Client: An arginine on one of the target's helices lies under my nanobody's CDR3. The target is a DUF4143 domain-containing protein from Prevotellaceae.

Target sequence: MGKPRQNTWYGLAFERICMLHIPQIKKRLGIEQIYTEYYSWRSKCSTPAAQIDLLIERADHLINLCEIKYSQSPYTITKEEELHIRTRMADFVEETGVRHGILPTLITTFGIRPNAHSAIAQVQLTMDDLFDDMG

Starting nanobody, numbered sequentially: DVQLQESGGGSVQAGGSLTLSCTASGLISRIDSMGWYRQAPGKERELIATIWYNGAAYYKDSVQGRFIITRDNTGDNTKSTVTLQMNRLKPEDTAVYYCNTFDVRTATSTWGQGTRVTVSS

This is the structural model for those sequences.
Amino acid sequence: MGKPRQNTWYGLAFERICMLHIPQIKKRLGIEQIYTEYYSWRSKCSTPAAQIDLLIERADHLINLCEIKYSQSPYTITKEEELHIRTRMADFVEETGVRHGILPTLITTFGIRPNAHSAIAQVQLTMDDLFDDMG
Amino acid sequence: DVQLQESGGGSVQAGGSLTLSCTASGLISRIDSMGWYRQAPGKERELIATIWYNGAAYYKDSVQGRFIITRDNTGDNTKSTVTLQMNRLKPEDTAVYYCNTFDVRTATSTWGQGTRVTVSS
């Protein structure tokens, strides 16, 4: 039940939490035991500069391209957001020339509300996944 | 225009195996990613497996170790076929399975019409 300013603070906090919990993200992805590198990326090309805050490059030749979204309820992927994710993925692959496969990965506070656009979220994690250590 | 031809599927008893196939044609350039989603009655469509042109494959946890996706590209990747070998099938695998493609350059994808798989106990 926060005011709009508190929602902005929660969004910034959620992003920071994700960046501080990479080991837990890797555990939930089942890649604890393989070599990974993680980094951010910003396009050097002019058509709005794409930025990806978290990429997890994996020794099994996949990259989790992570989109981090705070919301007070299950996140709804719009048509525009789906296109944005696809375009960011295309920009990243074209500009960097990586030979890895790309897994669009959404990390959200309360999960994703299924709709016509949610198939882009091929891998999904929630805030609870960052803190739920049952194994 | 990308055209998908799906085949395979059908009915099998628990513990059995089935193979799905999907061929993408009409390509101007390579298809970057191909794979399957499935949708059980009353459930959400979910990604099951995907494979990239470089052979890197991803599997949803529930099928890891039971399903094997492979990809055969012809020539310079203008025609691609993927195969999903589904082993040790469970009633929970009953669903309509949809082939999906993704082309990075155009940021677009194509969906198949779906293939029914029924696993009876």
């Amino acid at each position: 039940m926060g005011k709009p300013r508190q929602n902005t603070w929660y969004g910034l906090a959620f992003e920071r939490i994700c960046m501080l919990h990479i080991p837990q993200i890797k555990k939930r992805l089942g890649i604890e035991q393989i070599y990974t590198e993680y980094y951010s990326w910003r396009s050097k090309c002019s058509t709005p500069a794409a930025q990806i805050d978290l990429l997890i490059e994996r020794a099994d030749h996949l990259i989790n391209l992570c989109e981090i979204k705070y919301s007070q309820s299950p996140y709804t992927i719009t048509k525009e957001e789906e296109l944005h994710i696809r375009t960011r993925m295309a920009d990243f692959v074209e500009e960097t020339g990586v030979r890895h496969g790309i897994l669009p990965t959404l990390i959200t506070t309360f999960g994703i509300r299924p709709n016509a656009h949610s198939a882009i979220a091929q891998v999904q994690l929630t805030m609870d996944d960052l803190f739920d250590d049952m194994g | 225009d990308v055209q998908l031809q799906e085949s395979g599927g059908g009915s099998v008893q628990a513990g059995g195996s089935l193979t799905l196939s999907c061929t993408a044609s009409g390509l101007i350039s390579r298809i970057d990613s191909m794979g399957w989603y499935r949708q059980a009655p009353g459930k959400e469509r979910e990604l099951i497996a995907t494979i990239w042109y470089n052979g890197a494959a991803y599997y949803k946890d529930s099928v890891q170790g039971r399903f094997i996706i492979t990809r055969d590209n012809t020539g310079d990747n203008t025609k691609s076929t993927v195969t999903l070998q589904m082993n040790r099938l469970k009633p929970e695998d009953t669903a309509v399975y949809y082939c999906n493609t993704f082309d990075v350059r155009t940021a677009t994808s194509t969906w198949g019409q779906g293939t029914r798989v029924t696993v009876s106990s």

Consultant: That is target R86, on a helix with M89, A90 and V93. The binder's CDR2 covers neighboring strands, while its framework meets target P114, A119 and Q122. Every structure and binding effect here is a computational judgment from a modelled interface, not a measurement. Each mutant is compared with the template, the best design so far.

Client: What does N54L/S109D do to the binder?

Consultant: It is predicted to impair binding. In CDR2, leucine cannot keep N54's hydrogen bond to the target's R99 backbone. In CDR3, D109 gains a salt bridge to R86, but binder V104 and W111 lose their contacts with A90 and A119. The bridge apparently cannot compensate.

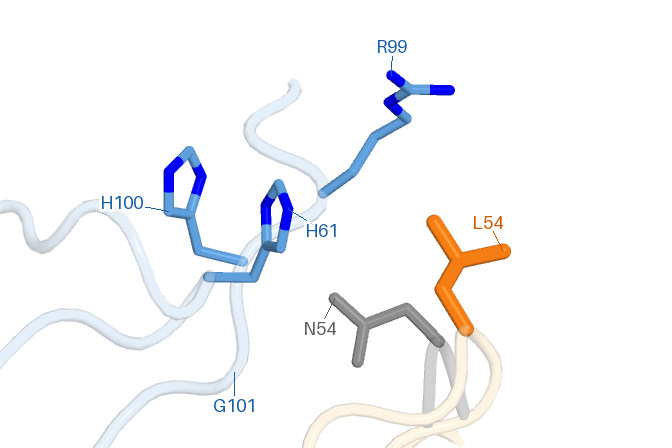
N54L near target H61 and R99, with the old side chain gray, the new one orange and target residues blue. Here and below, any dashes link polar atoms that lie close in one sampled model; some don't hold up in repeat predictions, and the text doesn't count them.

Client: How about W52M/Y58F?

Consultant: This mutant is computed to be highly unfavorable, with no reliable pose. Both CDR2 rings rested on target strands, W52 on G101 and I102, Y58 on L103 and V123. Flexible methionine may be a poor replacement for a flat ring, though the substitutions aren't separated.

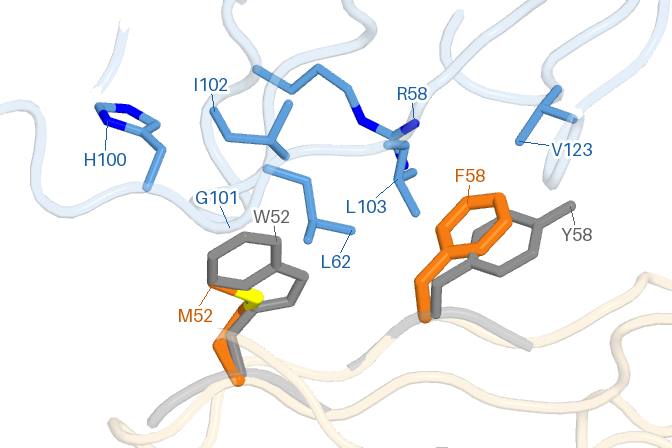
W52M/Y58F, laid onto the template's pose, beside target G101, I102, L103 and V123.

Client: And W52F/F102W/V104I?

Consultant: Together they are predicted to improve binding, and become the template. F52 keeps the tryptophan's contacts and adds target L62 and L103. In CDR3, W102 extends beyond R86 and M89 to P104, I120 and Q122, while I104 adds M89 and I102. Broader nonpolar contact probably helps, but the credit is shared.

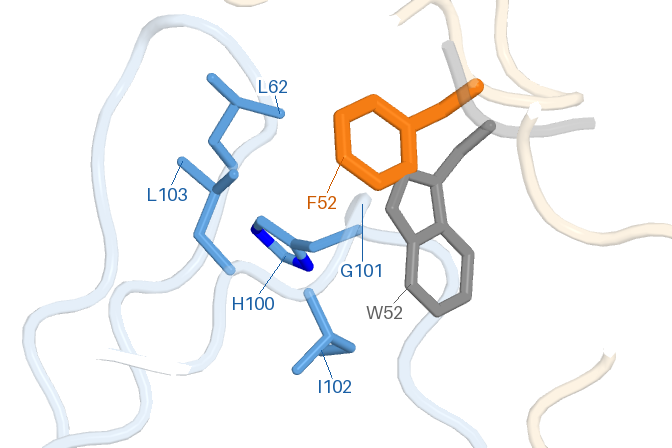
W52F among target L62, G101, I102 and L103.

Client: What follows from F52N/Y53R/R105Y?

Consultant: The prediction is a severely destabilized complex with no dependable placement. Polar asparagine replaces the ring on the hydrophobic strands. Binder Y53, which touched R99 and hydrogen-bonded to its backbone, takes on R99's own charge, and CDR3 loses R105's salt bridge partner for target E94. Any of these could contribute.

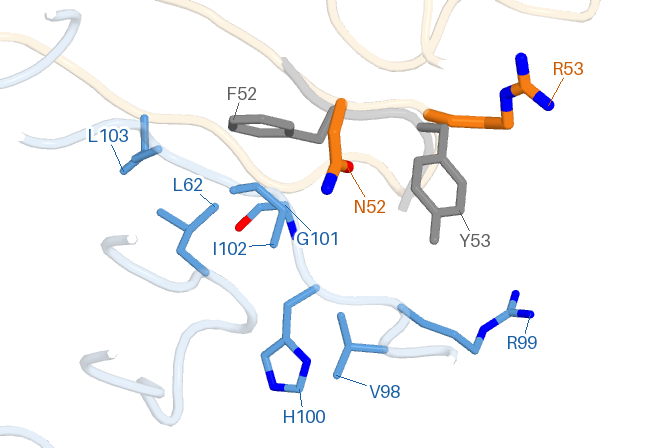
F52N/Y53R, overlaid on the template's pose, near target L62, R99 and I102.

Client: What about F52L/Y53T/N54V?

Consultant: It is predicted to impair binding greatly, and the pose is uncertain. Leucine is hydrophobic but lacks F52's flat face, threonine is much shorter than Y53, and valine cannot make N54's hydrogen bonds to the target's H61 and R99 backbone.

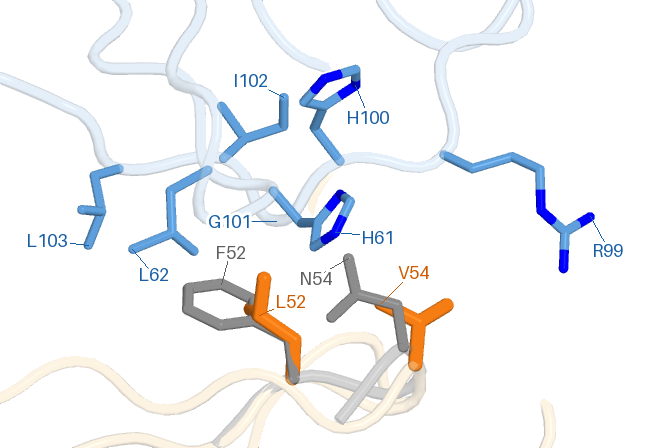
F52L/N54V, placed on the template's pose, beside target H61, L62, R99 and I102.

Client: Take N54R/Y58F/S109F.

Consultant: That combination is computed to be very unfavorable. R54 gives up the backbone hydrogen bonds and brings positive charge close to target R99, a plausible cause. F58 keeps the tyrosine's contacts. F109 reaches I120, and binder E44 and A107 gain contacts, but the R105–E94 bridge disappears.

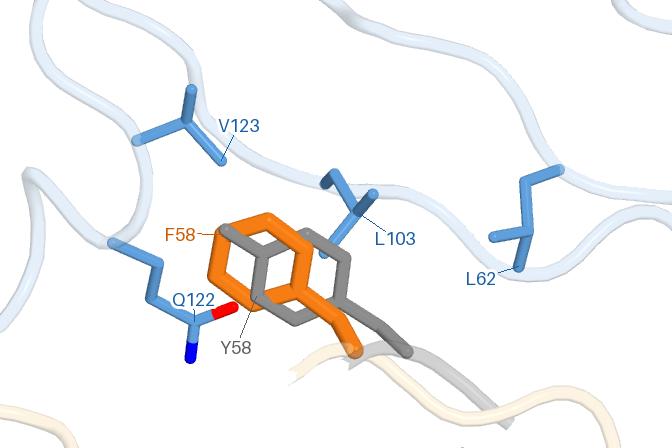
Y58F beside target L103 and V123.

Client: How does N54D/I104F/A107V fare?

Consultant: It is predicted to destabilize the complex sharply. D54 hydrogen-bonds to H61 but no longer to R99, perhaps because aspartate lacks asparagine's donor group. F104 retains only M89, suggesting the ring fits poorly against the helix. V107, in CDR3, still touches R86, and the E94 bridge is lost.

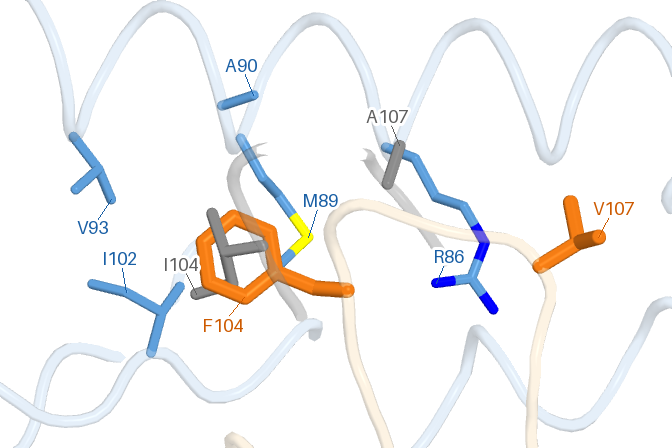
I104F/A107V near target R86, M89, A90 and V93.

Client: And Y53P/Y58F/A107L?

Consultant: It is computed to be about neutral, so the template stays. P53 loses R99, whereas L107 spreads from R86 to L83 and T87. Binder W102 and I104 lose P104 and I102, so gains and losses may cancel. F58 still meets L103 and V123, suggesting the hydroxyl is dispensable.

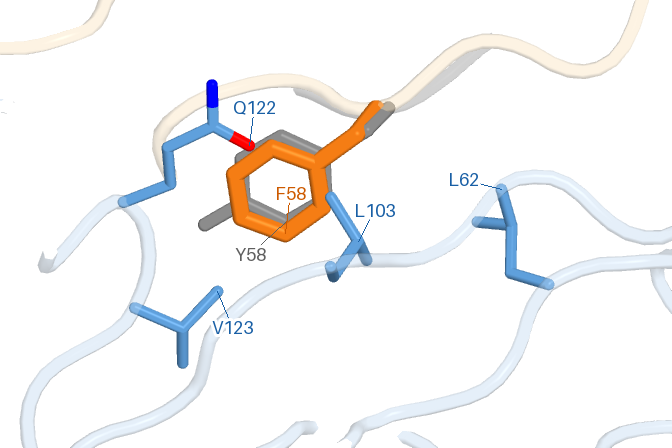
Y58F with target L62, L103 and V123.

Client: What happens with Y58T/R105T?

Consultant: Binding is predicted to be badly impaired. T58 leaves L103 and V123 and only grazes L62, while T105 trades the E94 bridge for a faint brush with A90. Both threonines seem too short to reach the former partners.

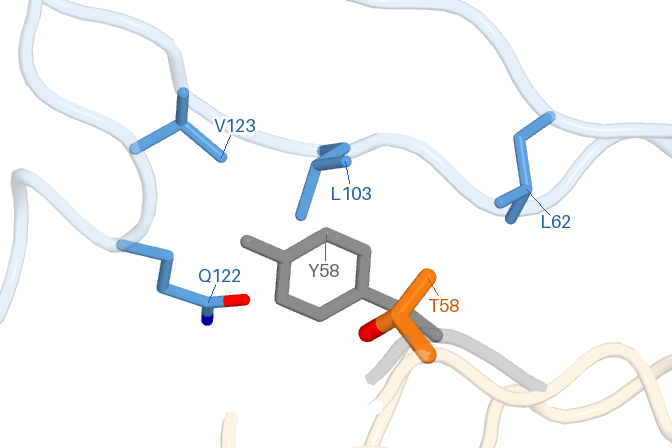
Y58T near target L62, L103 and V123.

Client: What of R30S/A107L?

Consultant: The pair is predicted to stabilize the complex and is carried forward. Position 30, in CDR1, makes no lasting target contact either way, and L107 lies against R86 as alanine did. Leucine may cover the arginine's aliphatic stem better, but the contacts don't really explain the gain. The E94 bridge goes too, so it appears nonessential.

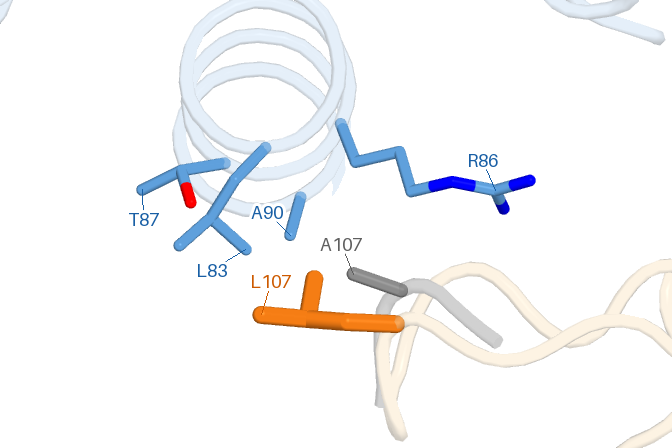
A107L beside target L83, R86 and T87.

Client: How about Y53N/A56P/W102R?

Consultant: Strongly unfavorable is the computed result. R102 swaps tryptophan's broad contact for hydrogen bonds to Q122 and the I102 backbone, and puts positive charge where the ring met R86. In CDR2, P56 keeps H61 but loses L62. Binder N54 and S109 lose hydrogen bonds to H61 and R86. Position 53 is out of steady contact both before and after.

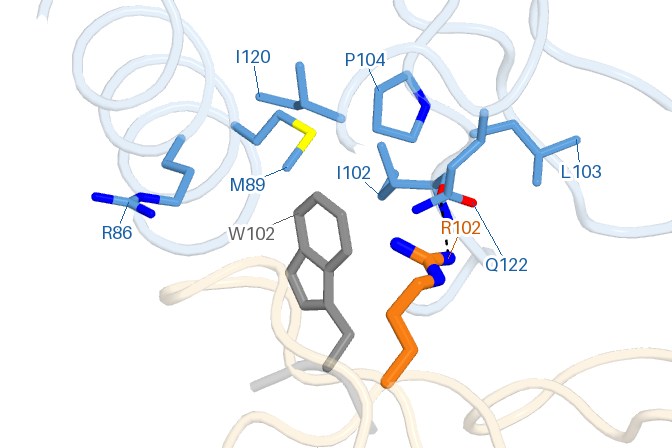
W102R among target R86, M89, I102 and Q122.

Client: And F52V/S109N?

Consultant: This mutant is predicted to destabilize the complex greatly, leaving no trustworthy pose. Valine is probably too small to span L62 and G101 through L103 as F52 does. Replacing S109 may also disturb its hydrogen bond to R86.

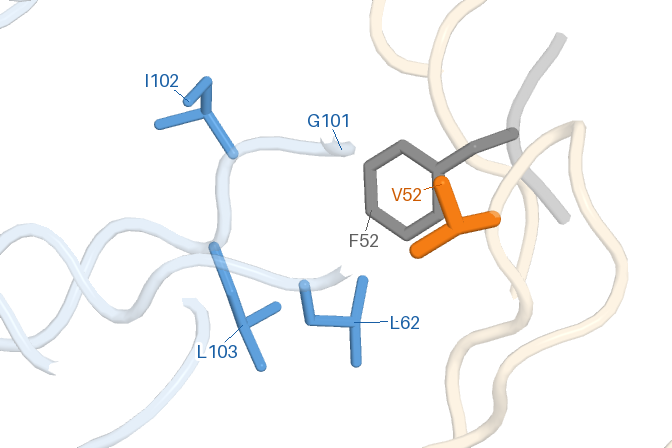
F52V beside target L62, G101, I102 and L103.

Client: What does F52D/Y53F/A56G give?

Consultant: It is predicted to impair binding severely, and no convincing arrangement emerges. Aspartate would put a charge on the hydrophobic strand surface, and glycine removes the methyl group that met H61 and L62. Y53 had no stable contact to lose.

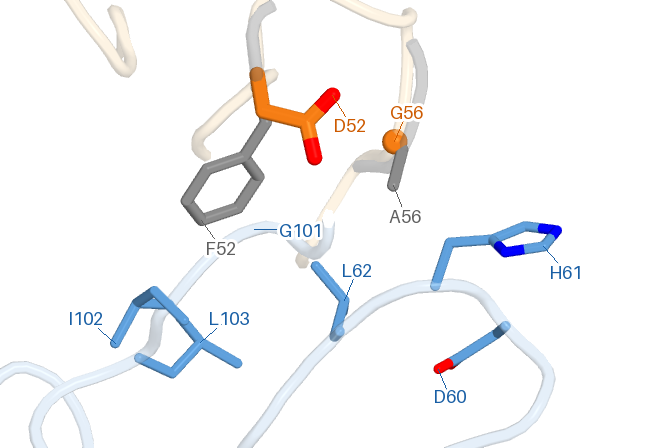
F52D/A56G, superimposed on the template's pose, near target H61, L62 and I102.

Client: How does Y53V/W102N/I104L compare?

Consultant: It is computed to be favorable and becomes the template. N102 replaces tryptophan's wide contact with a hydrogen bond to R86, while S109 loses its own. L104 keeps only M89, L107 gains L83, and V53 stays off the target. A neutral acceptor may suit the arginine, though nothing isolates that effect. Broad contact at 102 is apparently optional.

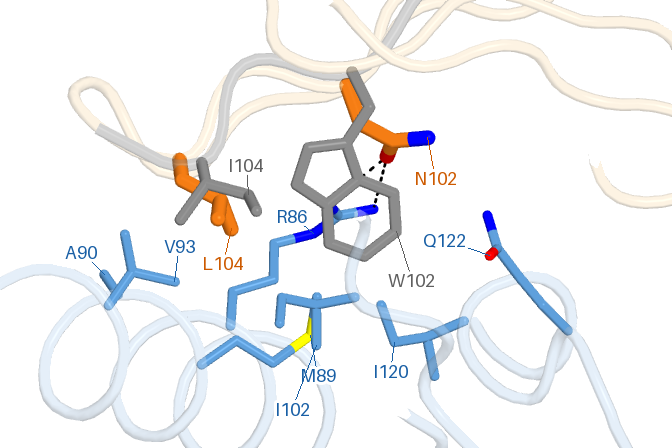
W102N/I104L near target R86, M89 and A90.

Client: And V53P/Y58F/N102F?

Consultant: These are predicted to destabilize the complex. F102 rests against R86 and M89 but cannot hydrogen-bond to the arginine. S109 regains that role and L104 adds A90, seemingly without making up the loss. P53 and F58 leave their positions' contacts unchanged and appeared in the neutral mutant, which points tentatively to N102F.

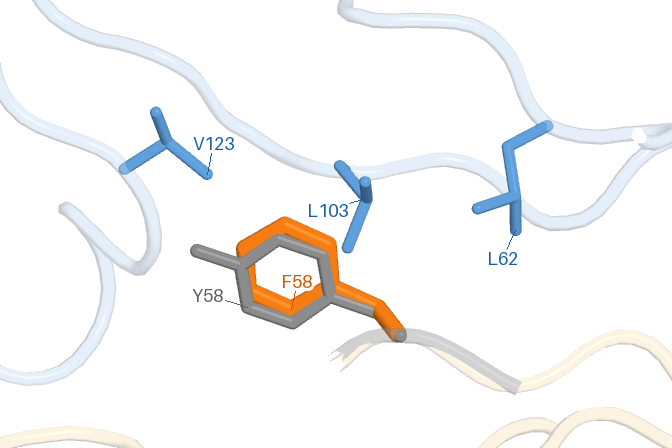
Y58F against target L62, L103 and V123.

Client: What about N54F/L107K/T108S?

Consultant: The mutant is computed to be very unfavorable, and its pose is unresolved. Phenylalanine cannot supply N54's backbone hydrogen bonds, and lysine brings like charge to where L107 met L83 and R86. Its CDR3 neighbor T108 only skimmed R86.

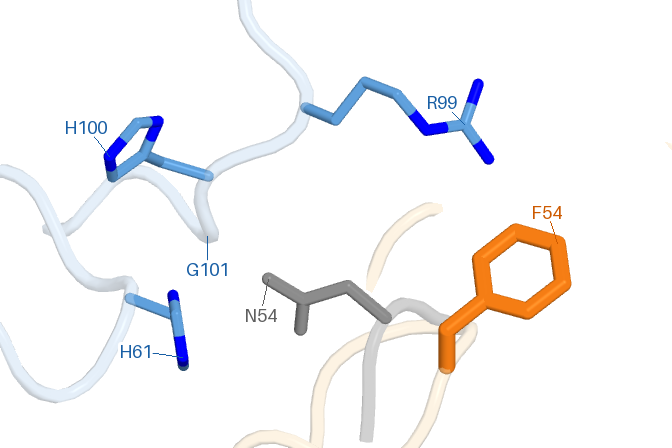
N54F, set onto the template's pose, near target H61 and R99.

Client: Which design is best overall?

Consultant: The one carrying R30S/W52F/Y53V/F102N/V104L/A107L. It is predicted to improve binding greatly over the start, with a confidently modelled interface.

Its sequence: DVQLQESGGGSVQAGGSLTLSCTASGLISSIDSMGWYRQAPGKERELIATIFVNGAAYYKDSVQGRFIITRDNTGDNTKSTVTLQMNRLKPEDTAVYYCNTNDLRTLTSTWGQGTRVTVSS

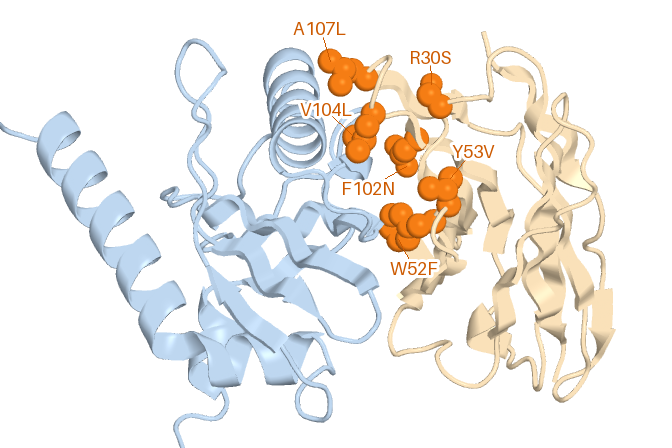
The whole final complex, with the target pale blue, the binder pale orange and side chains that differ from the start as orange spheres.

Client: So what does this target want from a binder?

Consultant: The predictions favor aromatic rings at binder positions 52 and 58, over the strands bearing L62, I102, L103 and V123. Between them, they favor N54 for the H61 and R99 backbone, and alanine at 56. Against the helix, they favor asparagine at 102 to hydrogen-bond with R86, an aliphatic residue at 104 beside M89, and leucine at 107. Framework Y37, E44, L47 and W111, never varied, complete the interface around P114, A119 and Q122.

Position 53 looks tolerant, and the E94 bridge optional. Since substitutions always came in groups, the cautions are inferences: the predictions favor avoiding nonaromatic residues at 52 or 58, any replacement of N54, a bulky ring at 104, and new positive charge near target R86 or R99.